Antibody Fv substitutions against a Planctomycetota HPt domain-containing protein

Target, possibly one domain of the full protein: MTGTPTKSEPLCSLLGEDPELRDIVELFVEEMAERISSLLDGLNGSDWEGLRRRAHQLKGAAGSYGFPPITDSASRLEEAIRKSHPEGEIRRLVEELVDLCGRAQAAP

Starting Fv, with heavy chain (HC) and light chain (LC) each numbered sequentially: VH: EVKLLESGGGLVQPGGSLKLSCAASGFNFSLLWMNWVRQAPGKGLEWIGEINGDSSIINYTPSLKDKFIISRDNAKNTLYLQMIKVRSEDTALYYCVRSVGDIILHLSWGQGTLVTVSA VL: QAVVTQESALTTSPGETVTLTCRSSTGIDPDDPYANWVQEKPDHLFTGLIGGTKNRLPGVPARFSGSLIGDKAALTITGAQTEDEAIYFCALVLGNSLVFGGGTKLTVL

All structures and binding outcomes here were predicted by computation, and none was measured.

Trial 1 combined HC I103V and L107M, and predicted affinity was essentially unchanged. In CDR-H3, Ile103 had only grazed target Tyr65, and the shorter valine made no stable contact. Leu107 had packed against target Ile24, whereas methionine lay against Glu20. The starting design remained the parent.

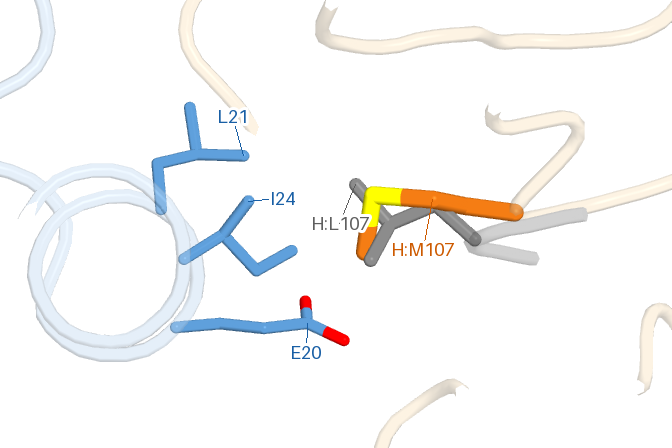
HC L107M near target Glu20, Leu21 and Ile24, with the old side chain gray, the new one orange and target residues blue. Only one of the repeated predictions is pictured each time, with dashes for its possible hydrogen bonds; the text counts only contacts that most of the models share.

Trial 2, HC L32F with G101V, gave a large predicted loss. Leu32 in CDR-H1 had rested on target Leu15 and Leu21, while Gly101 in CDR-H3 brushed target Ser64. The variant could not be placed reliably. Both substitutions added bulk, so crowding at either site was plausible.

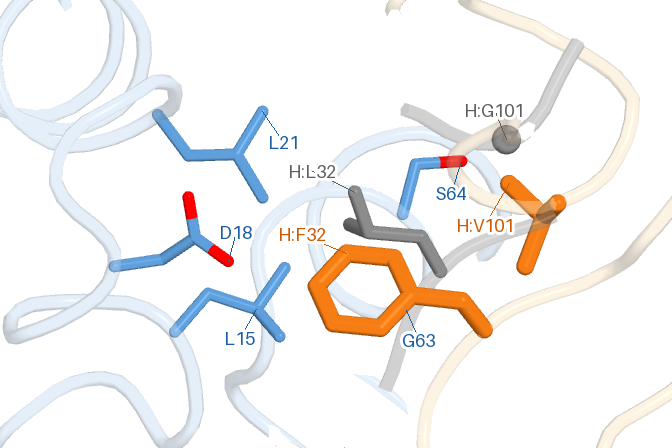
HC L32F and G101V with target Leu15, Asp18, Leu21, Gly63 and Ser64.

In trial 3, HC L107V was predicted to bind about as well as the parent and was not kept. Position 107 traded target Ile24 for Leu21. HC Val100 also reached Leu21, HC Val2 met target Glu20, and HC Arg98 added a salt bridge to target Asp18. A smaller hydrophobic side chain appeared tolerable.

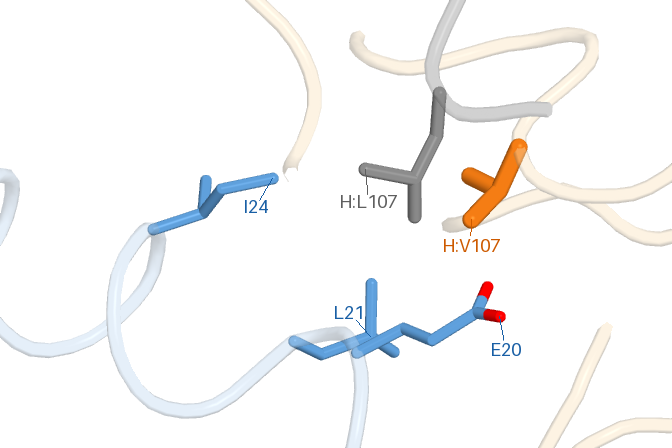
HC L107V with target Glu20, Leu21 and Ile24.

Trial 4 paired HC F27Y with G101N and underperformed in silico. Phe27 in CDR-H1 and Gly101 had made only glancing contact with target Asp18 and Ser64, respectively. No dependable complex emerged. Asparagine may have restricted a bend that glycine allowed, but the trial did not separate the substitutions.

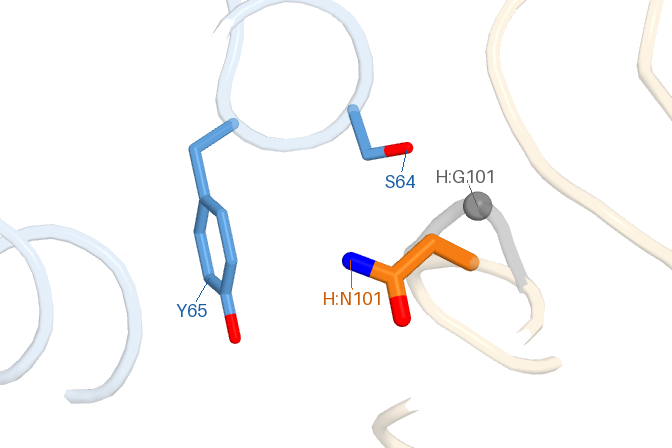
HC G101N with target Ser64 and Tyr65.

With HC L31V and L107S in trial 5, predicted affinity fell sharply. The leucines had covered target Leu15 and Ile24, respectively, and the variant's binding geometry was uncertain. Valine shortened one side chain and serine made the other small and polar, so either could have weakened hydrophobic packing.

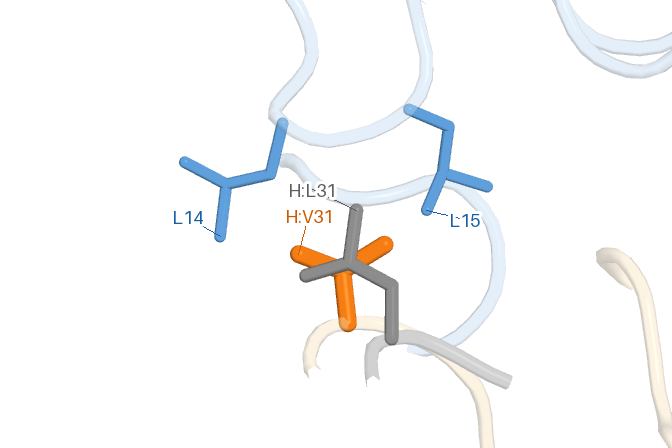
HC L31V with target Leu14 and Leu15.

Trial 6, HC R98N, made little difference to predicted binding and was set aside. Arg98 in CDR-H3 had formed a salt bridge with target Glu20, while asparagine held no lasting contact. A new backbone hydrogen bond between HC Asn28 and target Asp18 may have compensated.

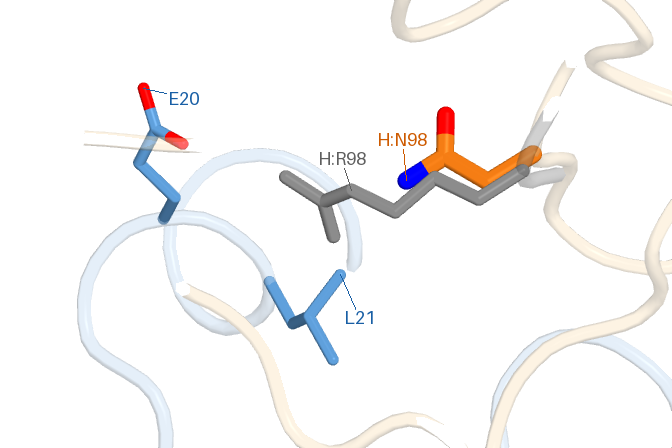
HC R98N with target Glu20 and Leu21.

Trial 7 joined HC F27L to LC P58Q and was predicted to bind far worse. Pro58 in CDR-L2 had packed against target Ile24, while Phe27 lay at the edge of target Asp18. The model found no convincing arrangement. Losing either proline's rigid, nonpolar ring or the aromatic ring's support of CDR-H1 could have been responsible.

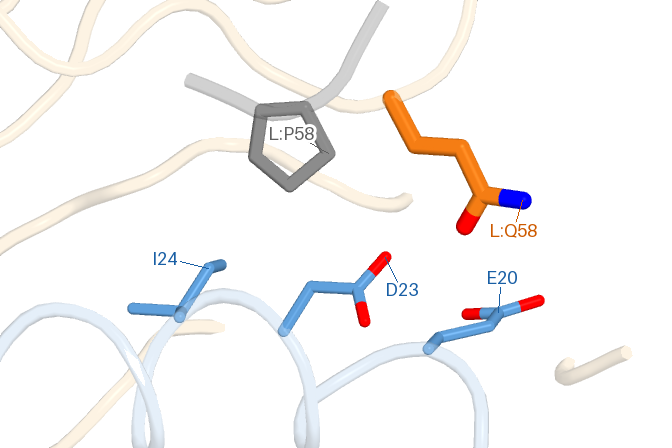
LC P58Q with target Glu20, Asp23 and Ile24.

In trial 8, HC R98G produced a predicted loss. The side chain that paired with target Glu20 was gone, and the complex became uncertain. Since asparagine had been tolerated, lost charge alone was an unlikely explanation. Glycine may have loosened the base of CDR-H3.

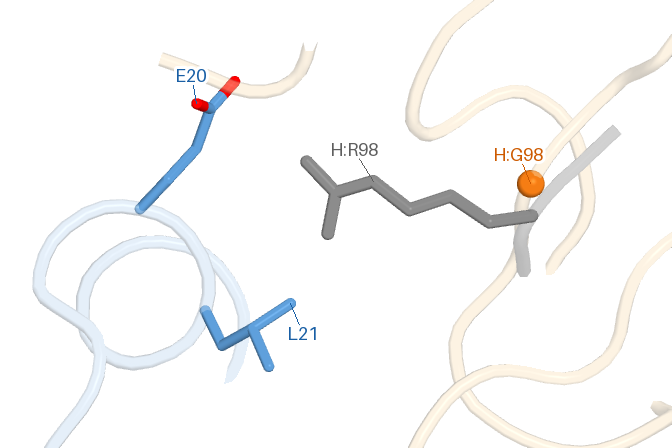
HC R98G with target Glu20 and Leu21.

Trial 9, HC R98F, underperformed the parent in silico. Phenylalanine gave up the bridge to target Glu20 and only skimmed Leu21, and HC Leu107 lost target Ile24. New contacts from HC Val2, Asn28 and Asp102 to target Glu20, Asp18 and Tyr65, respectively, did not make up the difference. Together, the variants suggested that position 98 preferred a polar side chain.

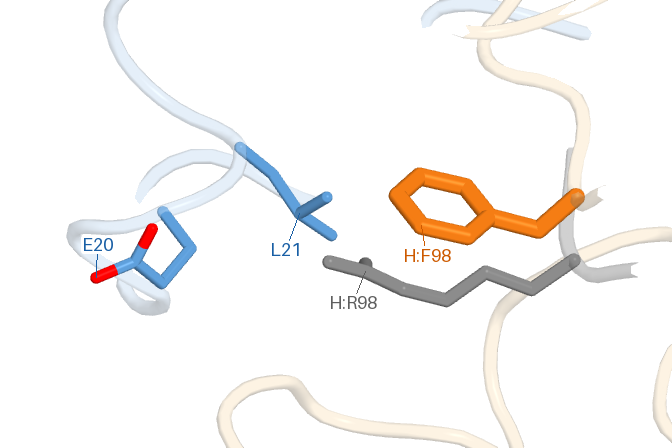
HC R98F with target Glu20 and Leu21.

Predicted affinity fell in trial 10, which combined HC G26Y and G101P. Gly26 in CDR-H1 had grazed target Asp18, but tyrosine found no stable partner. Pro101 packed against target Ser64, HC Arg98 gained a bridge to Asp18, and HC Leu107 reached target Leu21. These contacts did not explain the loss, though replacing either glycine could have strained a loop.

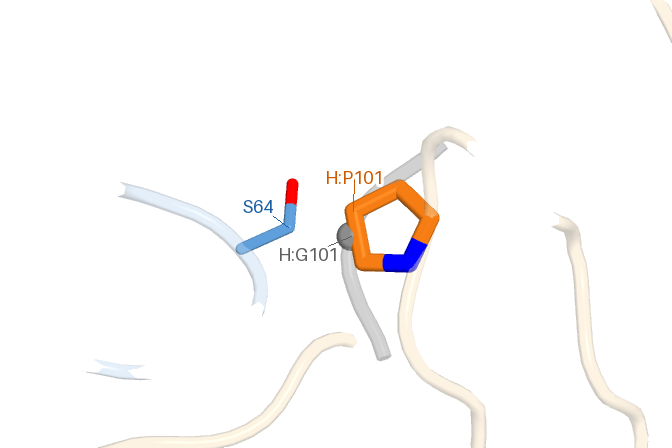
HC G101P with target Ser64.

Trial 11, LC K54E, was predicted to bind worse. Lys54 in CDR-L2 had formed a salt bridge with target Glu31, and the variant had no well-defined placement. Reversing the charge probably turned attraction into repulsion.

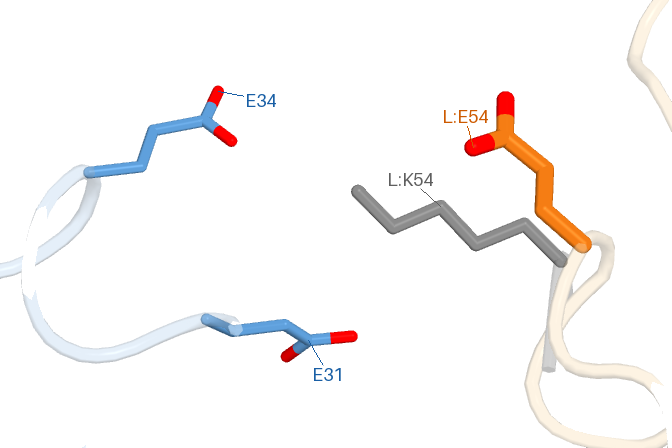
LC K54E with target Glu31 and Glu34.

Trial 12, HC D102G, gave a predicted gain and became the parent. Aspartate and glycine both made only marginal contact with target Ser64 from CDR-H3. The new contacts lay elsewhere, with LC Pro30 against target Arg53 and LC Asn55 against target Leu27. Removing a charge or freeing the backbone may have let the Fv settle more favorably.

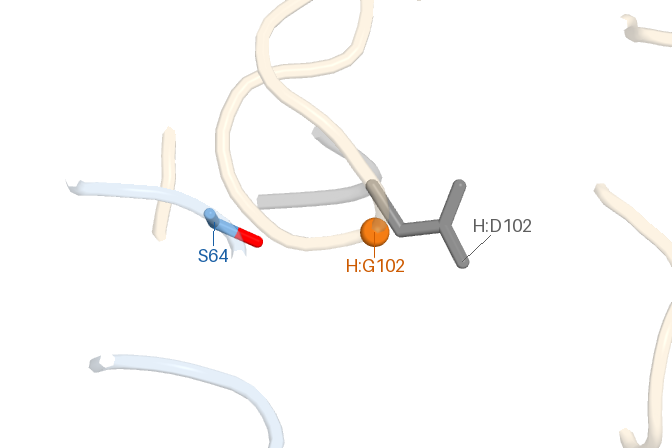
HC D102G with target Ser64.

In trial 13, HC V100A with I103E outperformed that parent in silico, and both were carried forward. Val100 had loosely touched target Leu15, Leu21, Ser64 and Tyr65, whereas alanine packed against Leu21 and Ser64. Ile103 had no persistent contact, but glutamate lay against target Ala61 and Tyr65 and hydrogen-bonded to the tyrosine. HC Arg98 gained target Asp18, and HC Leu107 gained Glu20 and Leu21. Meanwhile HC Leu32 lost target Leu21, LC Asn55 lost Leu27, and LC Pro58 lost Ile24. The smaller alanine may have allowed a closer approach and glutamate may have anchored the loop, but neither was tested alone.

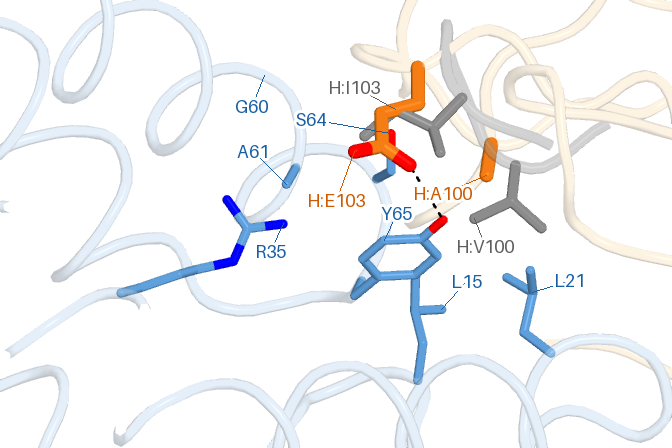
HC V100A and I103E with target Leu15, Leu21, Arg35, Gly60, Ala61, Ser64 and Tyr65.

Trial 14 combined HC I104K and LC N55I, and predicted affinity rose sharply, making this the new parent. Neither isoleucine nor lysine at CDR-H3 position 104 held a steady target contact. In CDR-L2, Asn55 had packed against target Ile24 and hydrogen-bonded to Tyr65, and isoleucine kept only the packing. HC Val2 gained target Pro19, and HC Ser108 formed a backbone hydrogen bond with target Glu20. Isoleucine plausibly suited the nonpolar Ile24 better, although an indirect contribution from lysine could not be excluded.

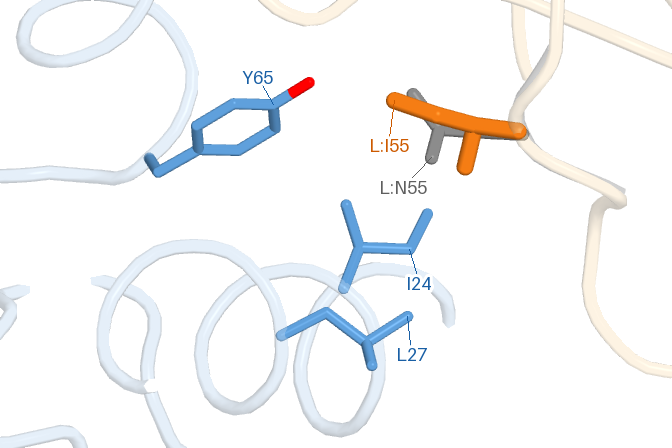
LC N55I with target Ile24, Leu27 and Tyr65.

Trial 15, HC L107D with LC Y34S, brought a large predicted loss. Leu107 had packed against target Glu20 and Leu21, while Tyr34 in CDR-L1 had just reached target Gln57. The variant could not be positioned with confidence. Aspartate beside an acidic and a hydrophobic residue was a likely mismatch, though removing the tyrosine ring may also have mattered.

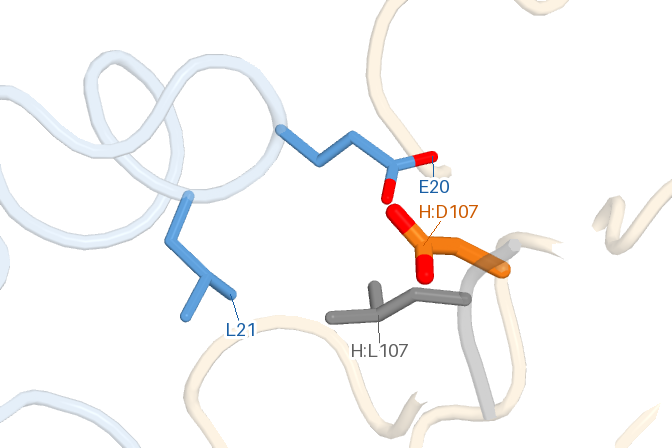
HC L107D, overlaid on the parent's pose, with target Glu20 and Leu21.

In trial 16, HC F27Y left predicted affinity about level and was not adopted. Both rings lightly touched target Asp18 and Pro19, and a backbone hydrogen bond to target Ser64 shifted from HC Gly102 to Gly101. This pointed toward G101N as the cause of the loss in trial 4, although the parents differed.

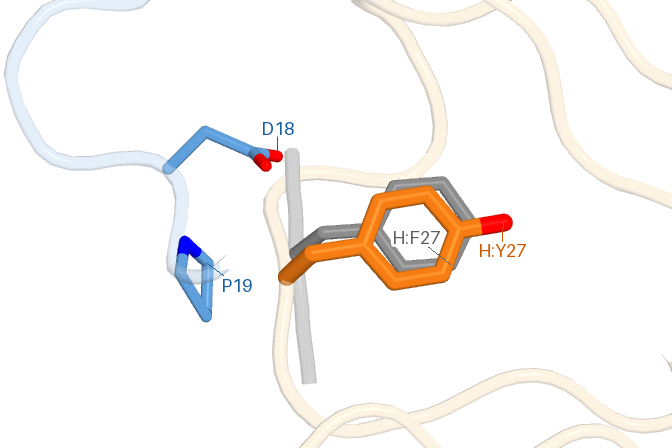
HC F27Y with target Asp18 and Pro19.

The best design came from trial 14 and carried HC V100A, D102G, I103E and I104K with LC N55I. It had a confidently modelled interface and was predicted to bind far better than the start.

Final Fv: VH: EVKLLESGGGLVQPGGSLKLSCAASGFNFSLLWMNWVRQAPGKGLEWIGEINGDSSIINYTPSLKDKFIISRDNAKNTLYLQMIKVRSEDTALYYCVRSAGGEKLHLSWGQGTLVTVSA VL: QAVVTQESALTTSPGETVTLTCRSSTGIDPDDPYANWVQEKPDHLFTGLIGGTKIRLPGVPARFSGSLIGDKAALTITGAQTEDEAIYFCALVLGNSLVFGGGTKLTVL

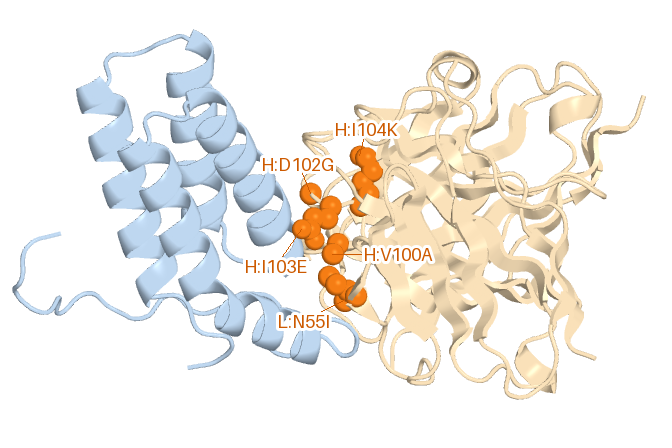
The final complex, with the target pale blue, the binder pale orange and side chains that differ from the start as orange spheres.

Against this target, the predictions favored nonpolar side chains on the hydrophobic patch: HC Leu31 on target Leu14 and Leu15, HC Ala100 and Leu107 on Leu21, and LC Ile55 on Ile24. Methionine and valine were tolerated at HC 107. Near target Ala61, Ser64 and Tyr65, they favored small residues at HC 100 to 102 and a hydrogen-bonding glutamate at 103, with HC Leu105 packing against Tyr65. Only the glycine at 102 showed a predicted gain on its own.

Polar partners completed the modelled interface. HC Arg98 bridged target Asp18 and Glu20, although asparagine had served about as well in the starting design, and HC Ser108 hydrogen-bonded to Glu20. LC Asp31 paired with target Arg52 and Arg53 despite the nearby Glu49, LC Pro30 packed on Arg53, and LC Asp32 hydrogen-bonded to target His56. Those two aspartates were never varied.

The predictions disfavored glycine or phenylalanine at HC 98 and glutamate at LC 54. On the weaker evidence of paired substitutions, they also argued against replacing HC Gly101 or LC Pro58, enlarging HC Leu32, shortening HC Leu31, or putting serine or aspartate at HC 107.